Engineer: The target is a helix-turn-helix DNA binding domain protein: MKQLDLDLVRSLQRLTQLKDAGWKFLPEGETGYYLAVKQDQVVVVEELGDLQECMEIEHTMSVGGVA

The starting antibody Fv, numbered sequentially along each chain, is: VH: EVQLVESGGGLVQPGGSLRLSCAASGFTLSNYKMHWVRQAPGKGLEWVASIKLSSGSISYADSVKGRFTISADTSKNTAYLQMNSLRAEDTAVYYCARYAEIRGVNLRVLGYWGQGTLVTVSS VL: DIQMTQSPSSLSASVGDRVTITCRASQSIMTLLAWYQQKPGKAPKLLIYSASTLHSGVPSRFSGSRSGTDFTLTISSLQPEDFATYYCQQYKSRTWTFGQGTKVEIK

The predicted pose of the binder on its target:
Amino acid sequence: MKQLDLDLVRSLQRLTQLKDAGWKFLPEGETGYYLAVKQDQVVVVEELGDLQECMEIEHTMSVGGVA
Amino acid sequence: EVQLVESGGGLVQPGGSLRLSCAASGFTLSNYKMHWVRQAPGKGLEWVASIKLSSGSISYADSVKGRFTISADTSKNTAYLQMNSLRAEDTAVYYCARYAEIRGVNLRVLGYWGQGTLVTVSS
Amino acid sequence: DIQMTQSPSSLSASVGDRVTITCRASQSIMTLLAWYQQKPGKAPKLLIYSASTLHSGVPSRFSGSRSGTDFTLTISSLQPEDFATYYCQQYKSRTWTFGQGTKVEIK
Repeated sequence: MKQLDLDLVRSLQRLTQLKDAGWKFLPEGETGYYLAVKQDQVVVVEELGDLQECMEIEHTMSVGGVA
Repeated sequence: EVQLVESGGGLVQPGGSLRLSCAASGFTLSNYKMHWVRQAPGKGLEWVASIKLSSGSISYADSVKGRFTISADTSKNTAYLQMNSLRAEDTAVYYCARYAEIRGVNLRVLGYWGQGTLVTVSS
Repeated sequence: DIQMTQSPSSLSASVGDRVTITCRASQSIMTLLAWYQQKPGKAPKLLIYSASTLHSGVPSRFSGSRSGTDFTLTISSLQPEDFATYYCQQYKSRTWTFGQGTKVEIK
């Protein structure tokens, strides 16, 4: 029986939260990575850990924002 | 305190080989992506290679593919650039670098640089 | 690849001058542009990322702006420690490219 990677599950939960909050994920190039976009914010997402930058920005925006 | 120290530069003949080291301190190398950027004398900056140690994902600039190999030794907290089939146009100061960070979040821009090591390829 | 065209290649200025450096991308890079300062014999130092966000510890006399694919670094009142070479860098693509640099020299 194959057990889910906890890091993967957390990443998918973050992705779902970001999409629900209005983030869009645009592929960069044919085989490249993604650009995460919300309003004037742009984050390069090359790997799942990069979603943490999106989460920090989202937190800042939701608390009326230090920027 | 984050520090990066390059070593291994020197004079080498065309067609020769040289291995550069980048000793890291103040952070665990295996948790980060490491980069090599070079600067020919009197010229601008050129990205060379990157490695993400956790995944083993590696990328190279077209100008060095097949000749250079980036690697790391996590037990020594050190990254390496093996340079083979060296050419005169590889003459440069070679920097190793790491992404900047705010509150534990990587910013995809180079905030930490070593002092550089000079590689001269000349007959 | 995305070409970054920097201008001017050099300029001479006096302490207190307002200095403007421009960088143009050959295609859209959105806001994914950084500025670096490099002094002779030293590694580059990050100044600005995301086109306009100052990196920690960078003096407020530095600012960045964007209009489409045109990016501007401004030093509002040049200081003696600001005589250096400045590079822009796009980081939208995996193949990072830098501008050719702008050398700011003392007049």

Analyst: All structures and outcomes here come from a prediction model, with no binding measured.

Engineer: What does heavy Ser55Ile/light Met30Tyr do?

Analyst: Heavy Ser55, in CDR-H2, has no steady contact, while light Met30, in CDR-L1, rests on target Val37 and Val42. The variant ranks higher and becomes the reference. The isoleucine grazes target Glu47, and the tyrosine lies against target Leu35 and Val42. Heavy Tyr99 gains a hydrogen bond to target Glu46, and light Tyr91 gains one to the target's Tyr33 backbone. An aromatic ring plausibly suits those hydrophobic strand residues, but neither swap is tested alone.

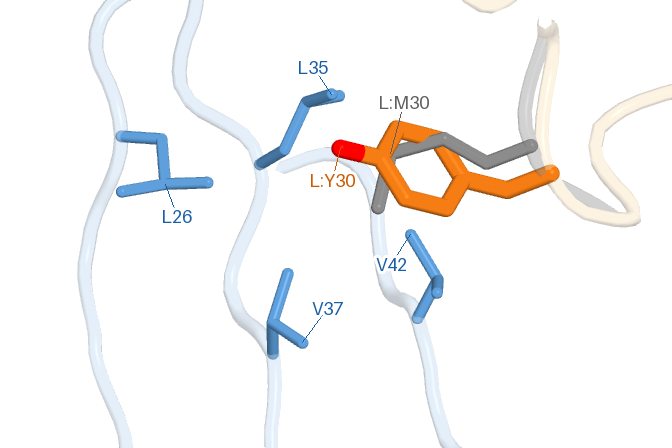
Light Met30Tyr beside target Leu26, Leu35, Val37 and Val42, with the old side chain gray, the new one orange and the target blue. Throughout, dashed lines are the polar contacts of just the one model drawn; only those that persist from model to model count as bonds in the text.

Engineer: What about heavy Lys52Val?

Analyst: This CDR-H2 lysine lies against target Glu47 and forms a salt bridge with it. The variant ranks far lower, and the model cannot place it reliably. Valine is short and uncharged, so the likely cause is losing the partner for that acidic loop residue.

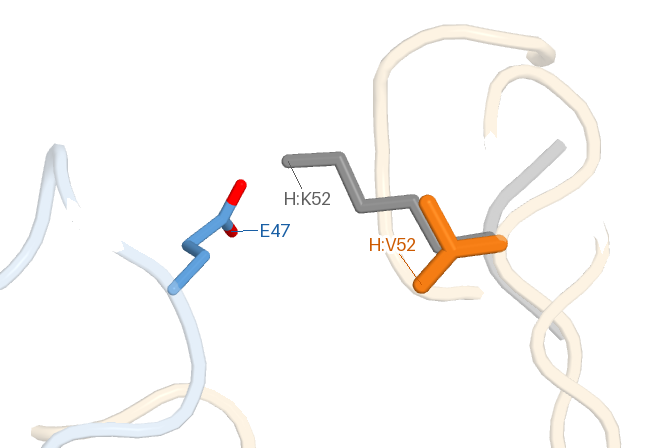
Heavy Lys52Val near target Glu47, overlaid on the reference pose.

Engineer: And heavy Arg108Ser, in CDR-H3?

Analyst: The arginine contacts target Val44 and Glu46 and makes salt bridges to Glu46 and Asp50. With serine, the modelled interface deteriorates. It only brushes target Tyr33, Val44 and Glu46, and heavy Tyr99 loses its hydrogen bond. The position seems to need reach and positive charge.

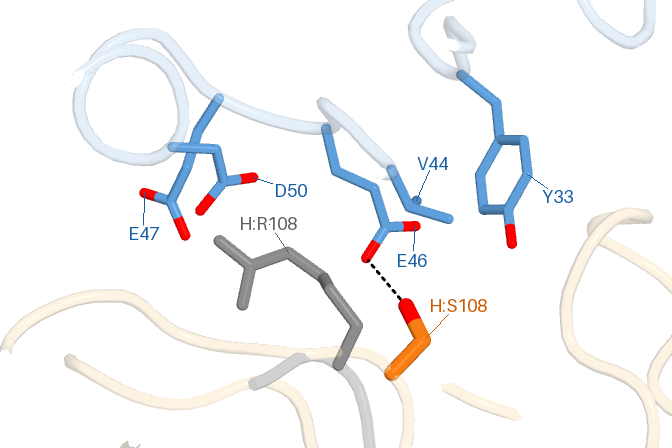
Heavy Arg108Ser with target Tyr33, Val44, Glu46, Glu47 and Asp50.

Engineer: How does light Arg94Gln fare?

Analyst: This CDR-L3 arginine leans on target Tyr33 and hydrogen-bonds to the backbone of Thr31 and Gly32. The variant ranks about the same, so the reference stays. Glutamine keeps the ring contact without the hydrogen bonds, suggesting that they add little.

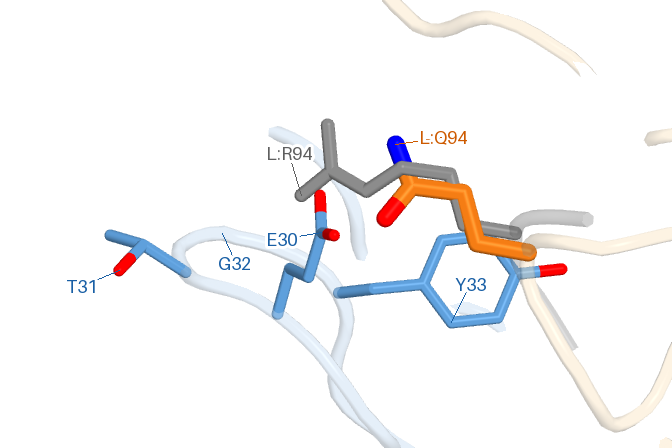
Light Arg94Gln with target Glu30, Thr31, Gly32 and Tyr33.

Engineer: Suppose the swaps are light Ser93Met/Arg94Phe?

Analyst: Light Ser93 skims target Glu28 and Tyr33, and light Arg94 has the contacts just described. The pair is predicted to bind worse. Methionine only grazes target Glu28, phenylalanine meets Thr31 and Tyr33, and light Tyr91 loses its backbone hydrogen bond. Bulky hydrophobic groups may fit poorly against this largely polar loop, though either swap could be responsible.

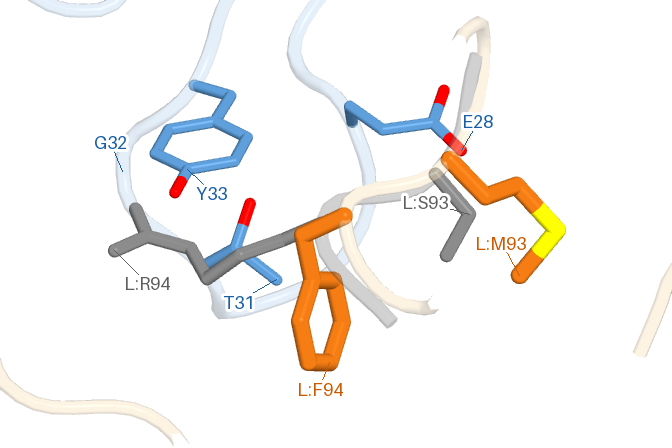
Light Ser93Met/Arg94Phe with target Glu28, Thr31, Gly32 and Tyr33.

Engineer: What happens with light Trp96Gln?

Analyst: The tryptophan, also in CDR-L3, has only marginal contact with target Tyr33. The swap is predicted to impair binding. Glutamine makes no steady contact, and the hydrogen bonds from heavy Tyr99 and light Tyr91 disappear. Light Arg94 trades its bond to target Thr31 for a salt bridge to Glu46. The large ring may therefore serve to hold its neighbours in position.

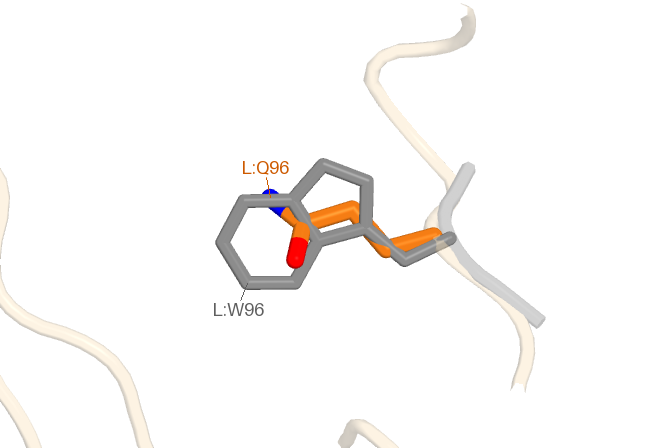
Light Trp96Gln, with the earlier binder overlaid on the new pose and no target residue close enough to draw.

Engineer: Where does heavy Ile55Phe/light Tyr91His land?

Analyst: Heavy Ile55 grazes target Glu47. Light Tyr91, in CDR-L3, sits against target Val44 and hydrogen-bonds to the Tyr33 backbone. This variant ranks far lower, with no trustworthy placement to inspect. Phenylalanine might crowd the acidic loop, or the smaller, more polar histidine might cover the valine poorly, but the effects cannot be separated.

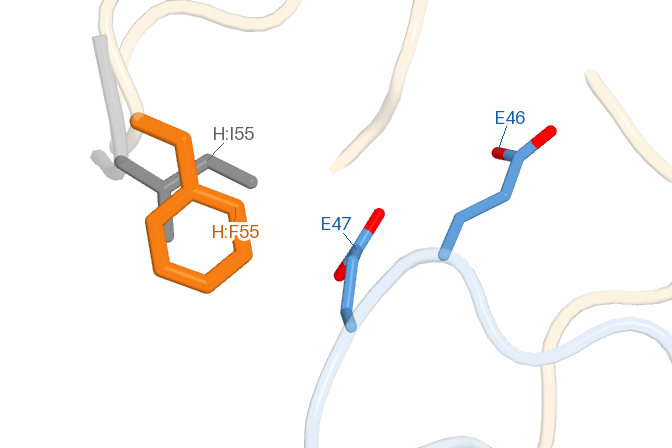
Heavy Ile55Phe near target Glu46 and Glu47.

Engineer: And light Tyr91Val/Arg94Gln?

Analyst: Both original residues engage target Tyr33, with the tyrosine also covering Val44 and the arginine bonding to Thr31 and Gly32. The modelled interface deteriorates. The new valine hardly reaches target Val44. Glutamine contacts target Tyr33 and hydrogen-bonds to Glu46, while heavy Tyr99 loses its bond there. Since light Arg94Gln alone is neutral, removing the tyrosine is the likelier cause.

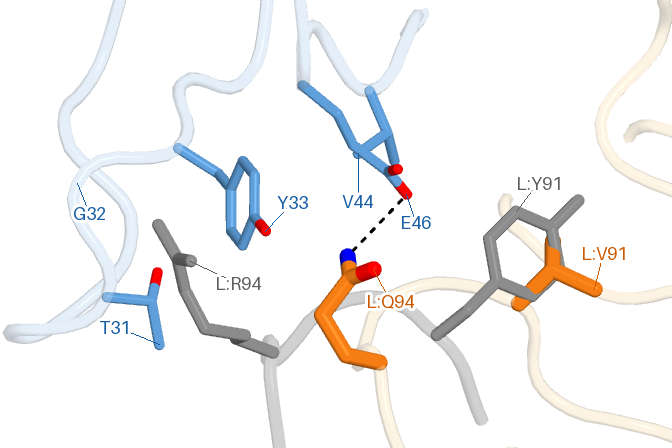
Light Tyr91Val/Arg94Gln with target Thr31, Gly32, Tyr33, Val44 and Glu46.

Engineer: What does heavy Tyr99Pro do?

Analyst: That tyrosine, at the base of CDR-H3, hydrogen-bonds to target Glu46. The variant is predicted to bind better and becomes the reference. Proline has no steady target contact, but heavy Ile102 and Val105 now press against target Glu56, and heavy Leu107 against Glu53. Heavy Arg108 gives up its packing against target Glu46 and its Asp50 bridge, and light Tyr91 loses its hydrogen bond. Proline restricts the backbone, so it may set the loop against the target's helix, outweighing those losses.

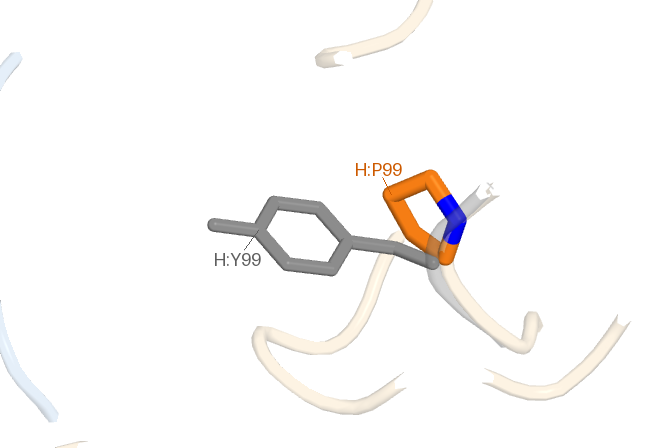
Heavy Tyr99Pro, with the earlier binder overlaid on the new pose and no target residue within drawing range.

Engineer: How does light Arg94Gln behave on this reference?

Analyst: Here the arginine rests on target Tyr33 and forms a salt bridge with Glu46. The ranking is essentially unchanged, and arginine stays. Glutamine again preserves the ring contact. The bridge may be dispensable because heavy Arg108 also pairs with that glutamate.

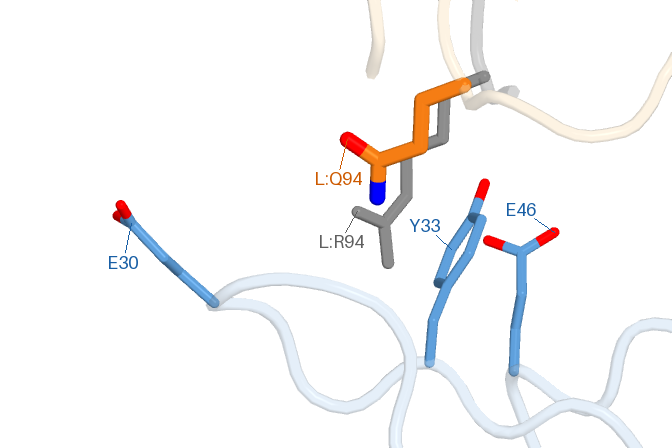
Light Arg94Gln with target Glu30, Tyr33 and Glu46.

Engineer: What about heavy Asn106Pro?

Analyst: This CDR-H3 asparagine just brushes target Glu53. Predicted binding stays about level, and the swap is not kept. Proline makes the same faint contact, while light Arg94 picks up a hydrogen bond to the target's Thr31 backbone. The loop apparently tolerates proline here without benefiting.

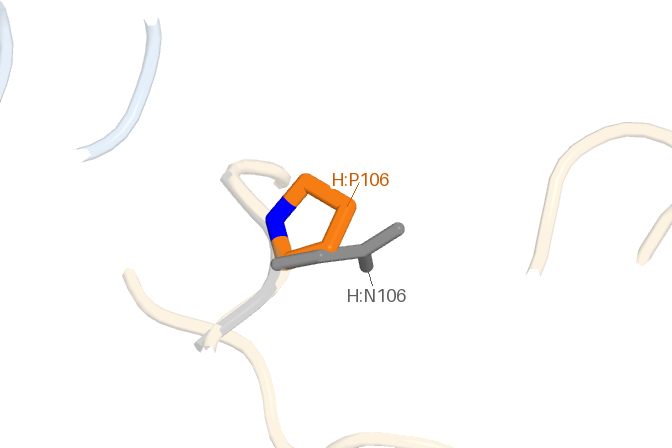
Heavy Asn106Pro, with no target residue near enough to show.

Engineer: And light Ser93Ala?

Analyst: The serine makes glancing contact with target Tyr33. The modelled interface improves, making this the new reference. Alanine touches that residue just as faintly, so the contacts do not explain the gain.

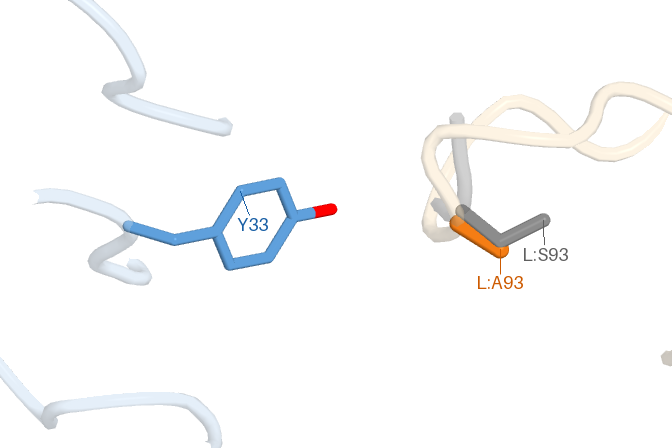
Light Ser93Ala beside target Tyr33.

Engineer: What comes of light Tyr30Ile/Lys92Leu?

Analyst: Light Tyr30 covers target Leu35 and Val42. Light Lys92, in CDR-L3, forms a salt bridge with target Glu28 and a backbone hydrogen bond with Tyr33. The variant is predicted to bind far worse. Isoleucine retains only target Val42, and leucine merely skims Tyr33 and Leu35. Light Arg94 also loses a bridge to target Glu30, though it gains a bond to Thr31. Reduced hydrophobic cover and lost charge pairing could both contribute.

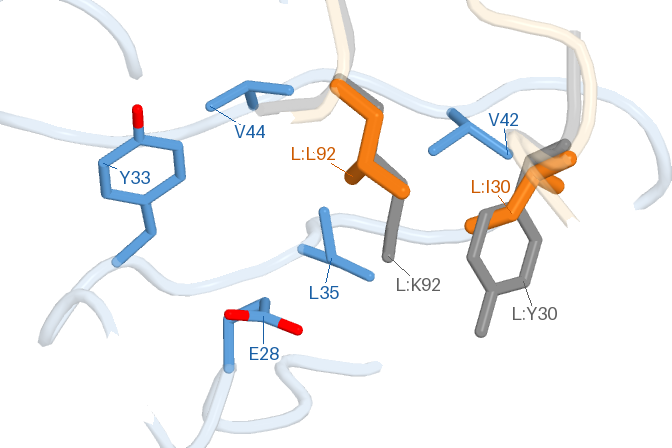
Light Tyr30Ile/Lys92Leu with target Glu28, Tyr33, Leu35, Val42 and Val44.

Engineer: How about heavy Arg103Lys/Val105Tyr?

Analyst: In CDR-H3, the arginine makes a salt bridge to target Glu56, and the valine nestles against Gln52, Glu53 and Glu56. The pair ranks lower. Lysine keeps the bridge and tyrosine meets the same helix residues. Light Ala93 gains a backbone hydrogen bond to target Tyr33, but heavy Leu107 comes away from Glu53. The larger ring may displace the loop, although the lysine could also matter.

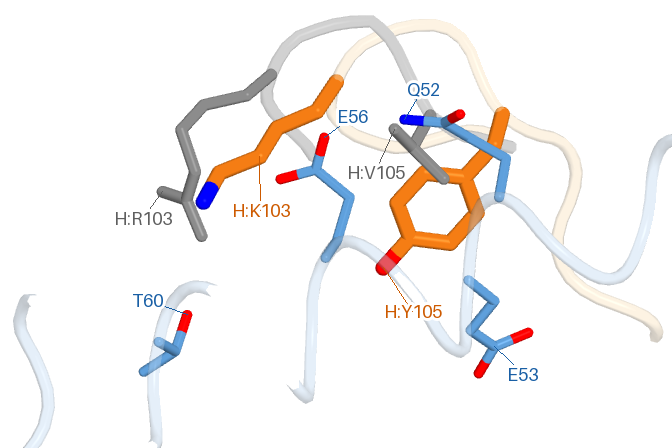
Heavy Arg103Lys/Val105Tyr with target Gln52, Glu53, Glu56 and Thr60.

Engineer: What does light Tyr30Thr/Arg94Tyr give?

Analyst: The original tyrosine lies over target Leu35 and Val42, while the arginine contacts Tyr33 and bridges to Glu30 and Glu46. The swaps are predicted to impair binding severely, and the model finds no dependable arrangement. Threonine probably covers less of the hydrophobic patch, and a ring at light 94 may fit poorly, but neither is isolated.

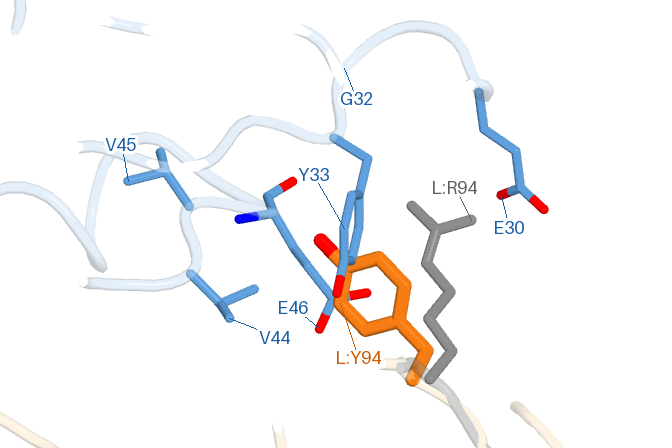
Light Tyr30Thr/Arg94Tyr overlaid on the reference pose, showing position 94 near target Glu30, Gly32, Tyr33, Val44, Val45 and Glu46.

Engineer: And heavy Lys52Val on the current reference?

Analyst: The lysine still lies against target Glu47 and pairs with its charge. Once more the variant ranks far lower and cannot be placed with confidence. The intervening changes do not appear to replace this interaction.

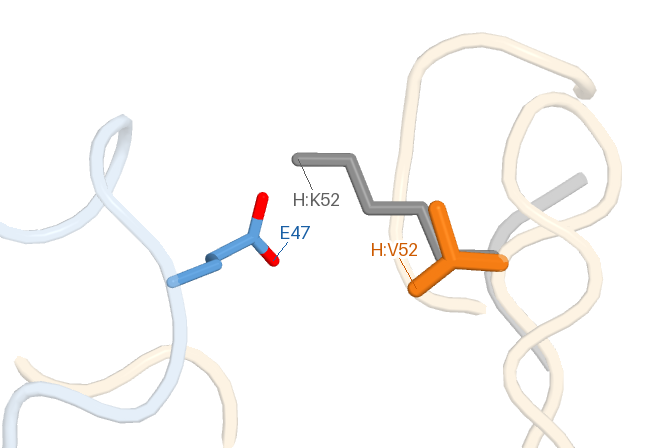
Heavy Lys52Val beside target Glu47, superimposed on the reference pose.

Engineer: Which design is best overall?

Analyst: The one carrying heavy Ser55Ile/Tyr99Pro and light Met30Tyr/Ser93Ala. It ranks far higher than the start, with moderate confidence in its predicted interface.

Its sequence is: VH: EVQLVESGGGLVQPGGSLRLSCAASGFTLSNYKMHWVRQAPGKGLEWVASIKLSIGSISYADSVKGRFTISADTSKNTAYLQMNSLRAEDTAVYYCARPAEIRGVNLRVLGYWGQGTLVTVSS VL: DIQMTQSPSSLSASVGDRVTITCRASQSIYTLLAWYQQKPGKAPKLLIYSASTLHSGVPSRFSGSRSGTDFTLTISSLQPEDFATYYCQQYKARTWTFGQGTKVEIK

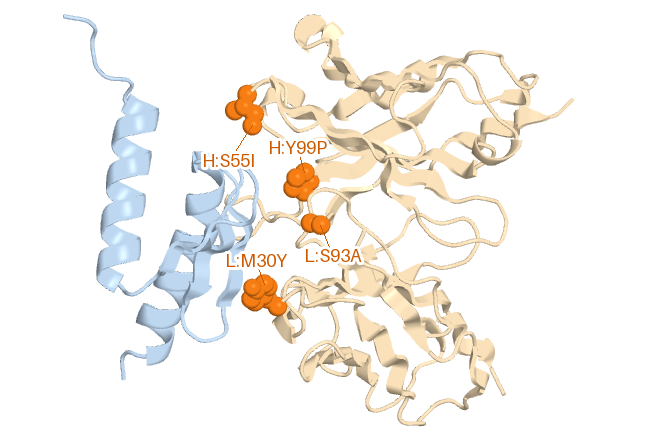
The whole final complex, with the target pale blue, the binder pale orange and side chains that differ from the start as orange spheres.

Engineer: So what does this target want from a binder?

Analyst: The predictions favor long, positive side chains facing its glutamates. The clearest cases are heavy Lys52 at target Glu47 and heavy Arg108 at Glu46. Heavy Lys33 also pairs with target Glu46, heavy Arg103 with Glu56, and light Lys92 with Glu28, though none is tested alone. Light 94 accepts either arginine or glutamine against target Tyr33.

On the target's strands, they favor hydrophobic cover, with light Tyr30 over Leu35 and Val42, and light Leu32 over Val42 and Val44. Along its helix, the preferred arrangement uses aliphatic heavy Ile102, Val105 and Leu107, apparently positioned by heavy Pro99. Alanine is favored at light 93, and heavy Ile55 rests beside target Glu47.

They argue against short, uncharged residues at heavy 52 or 108, and against giving up light Tyr91 or Trp96. On evidence from paired swaps only, they also discourage shrinking light Tyr30, removing the charge at light 92, and adding bulk at light 93 or aromatic rings at light 94, heavy 55 or heavy 105.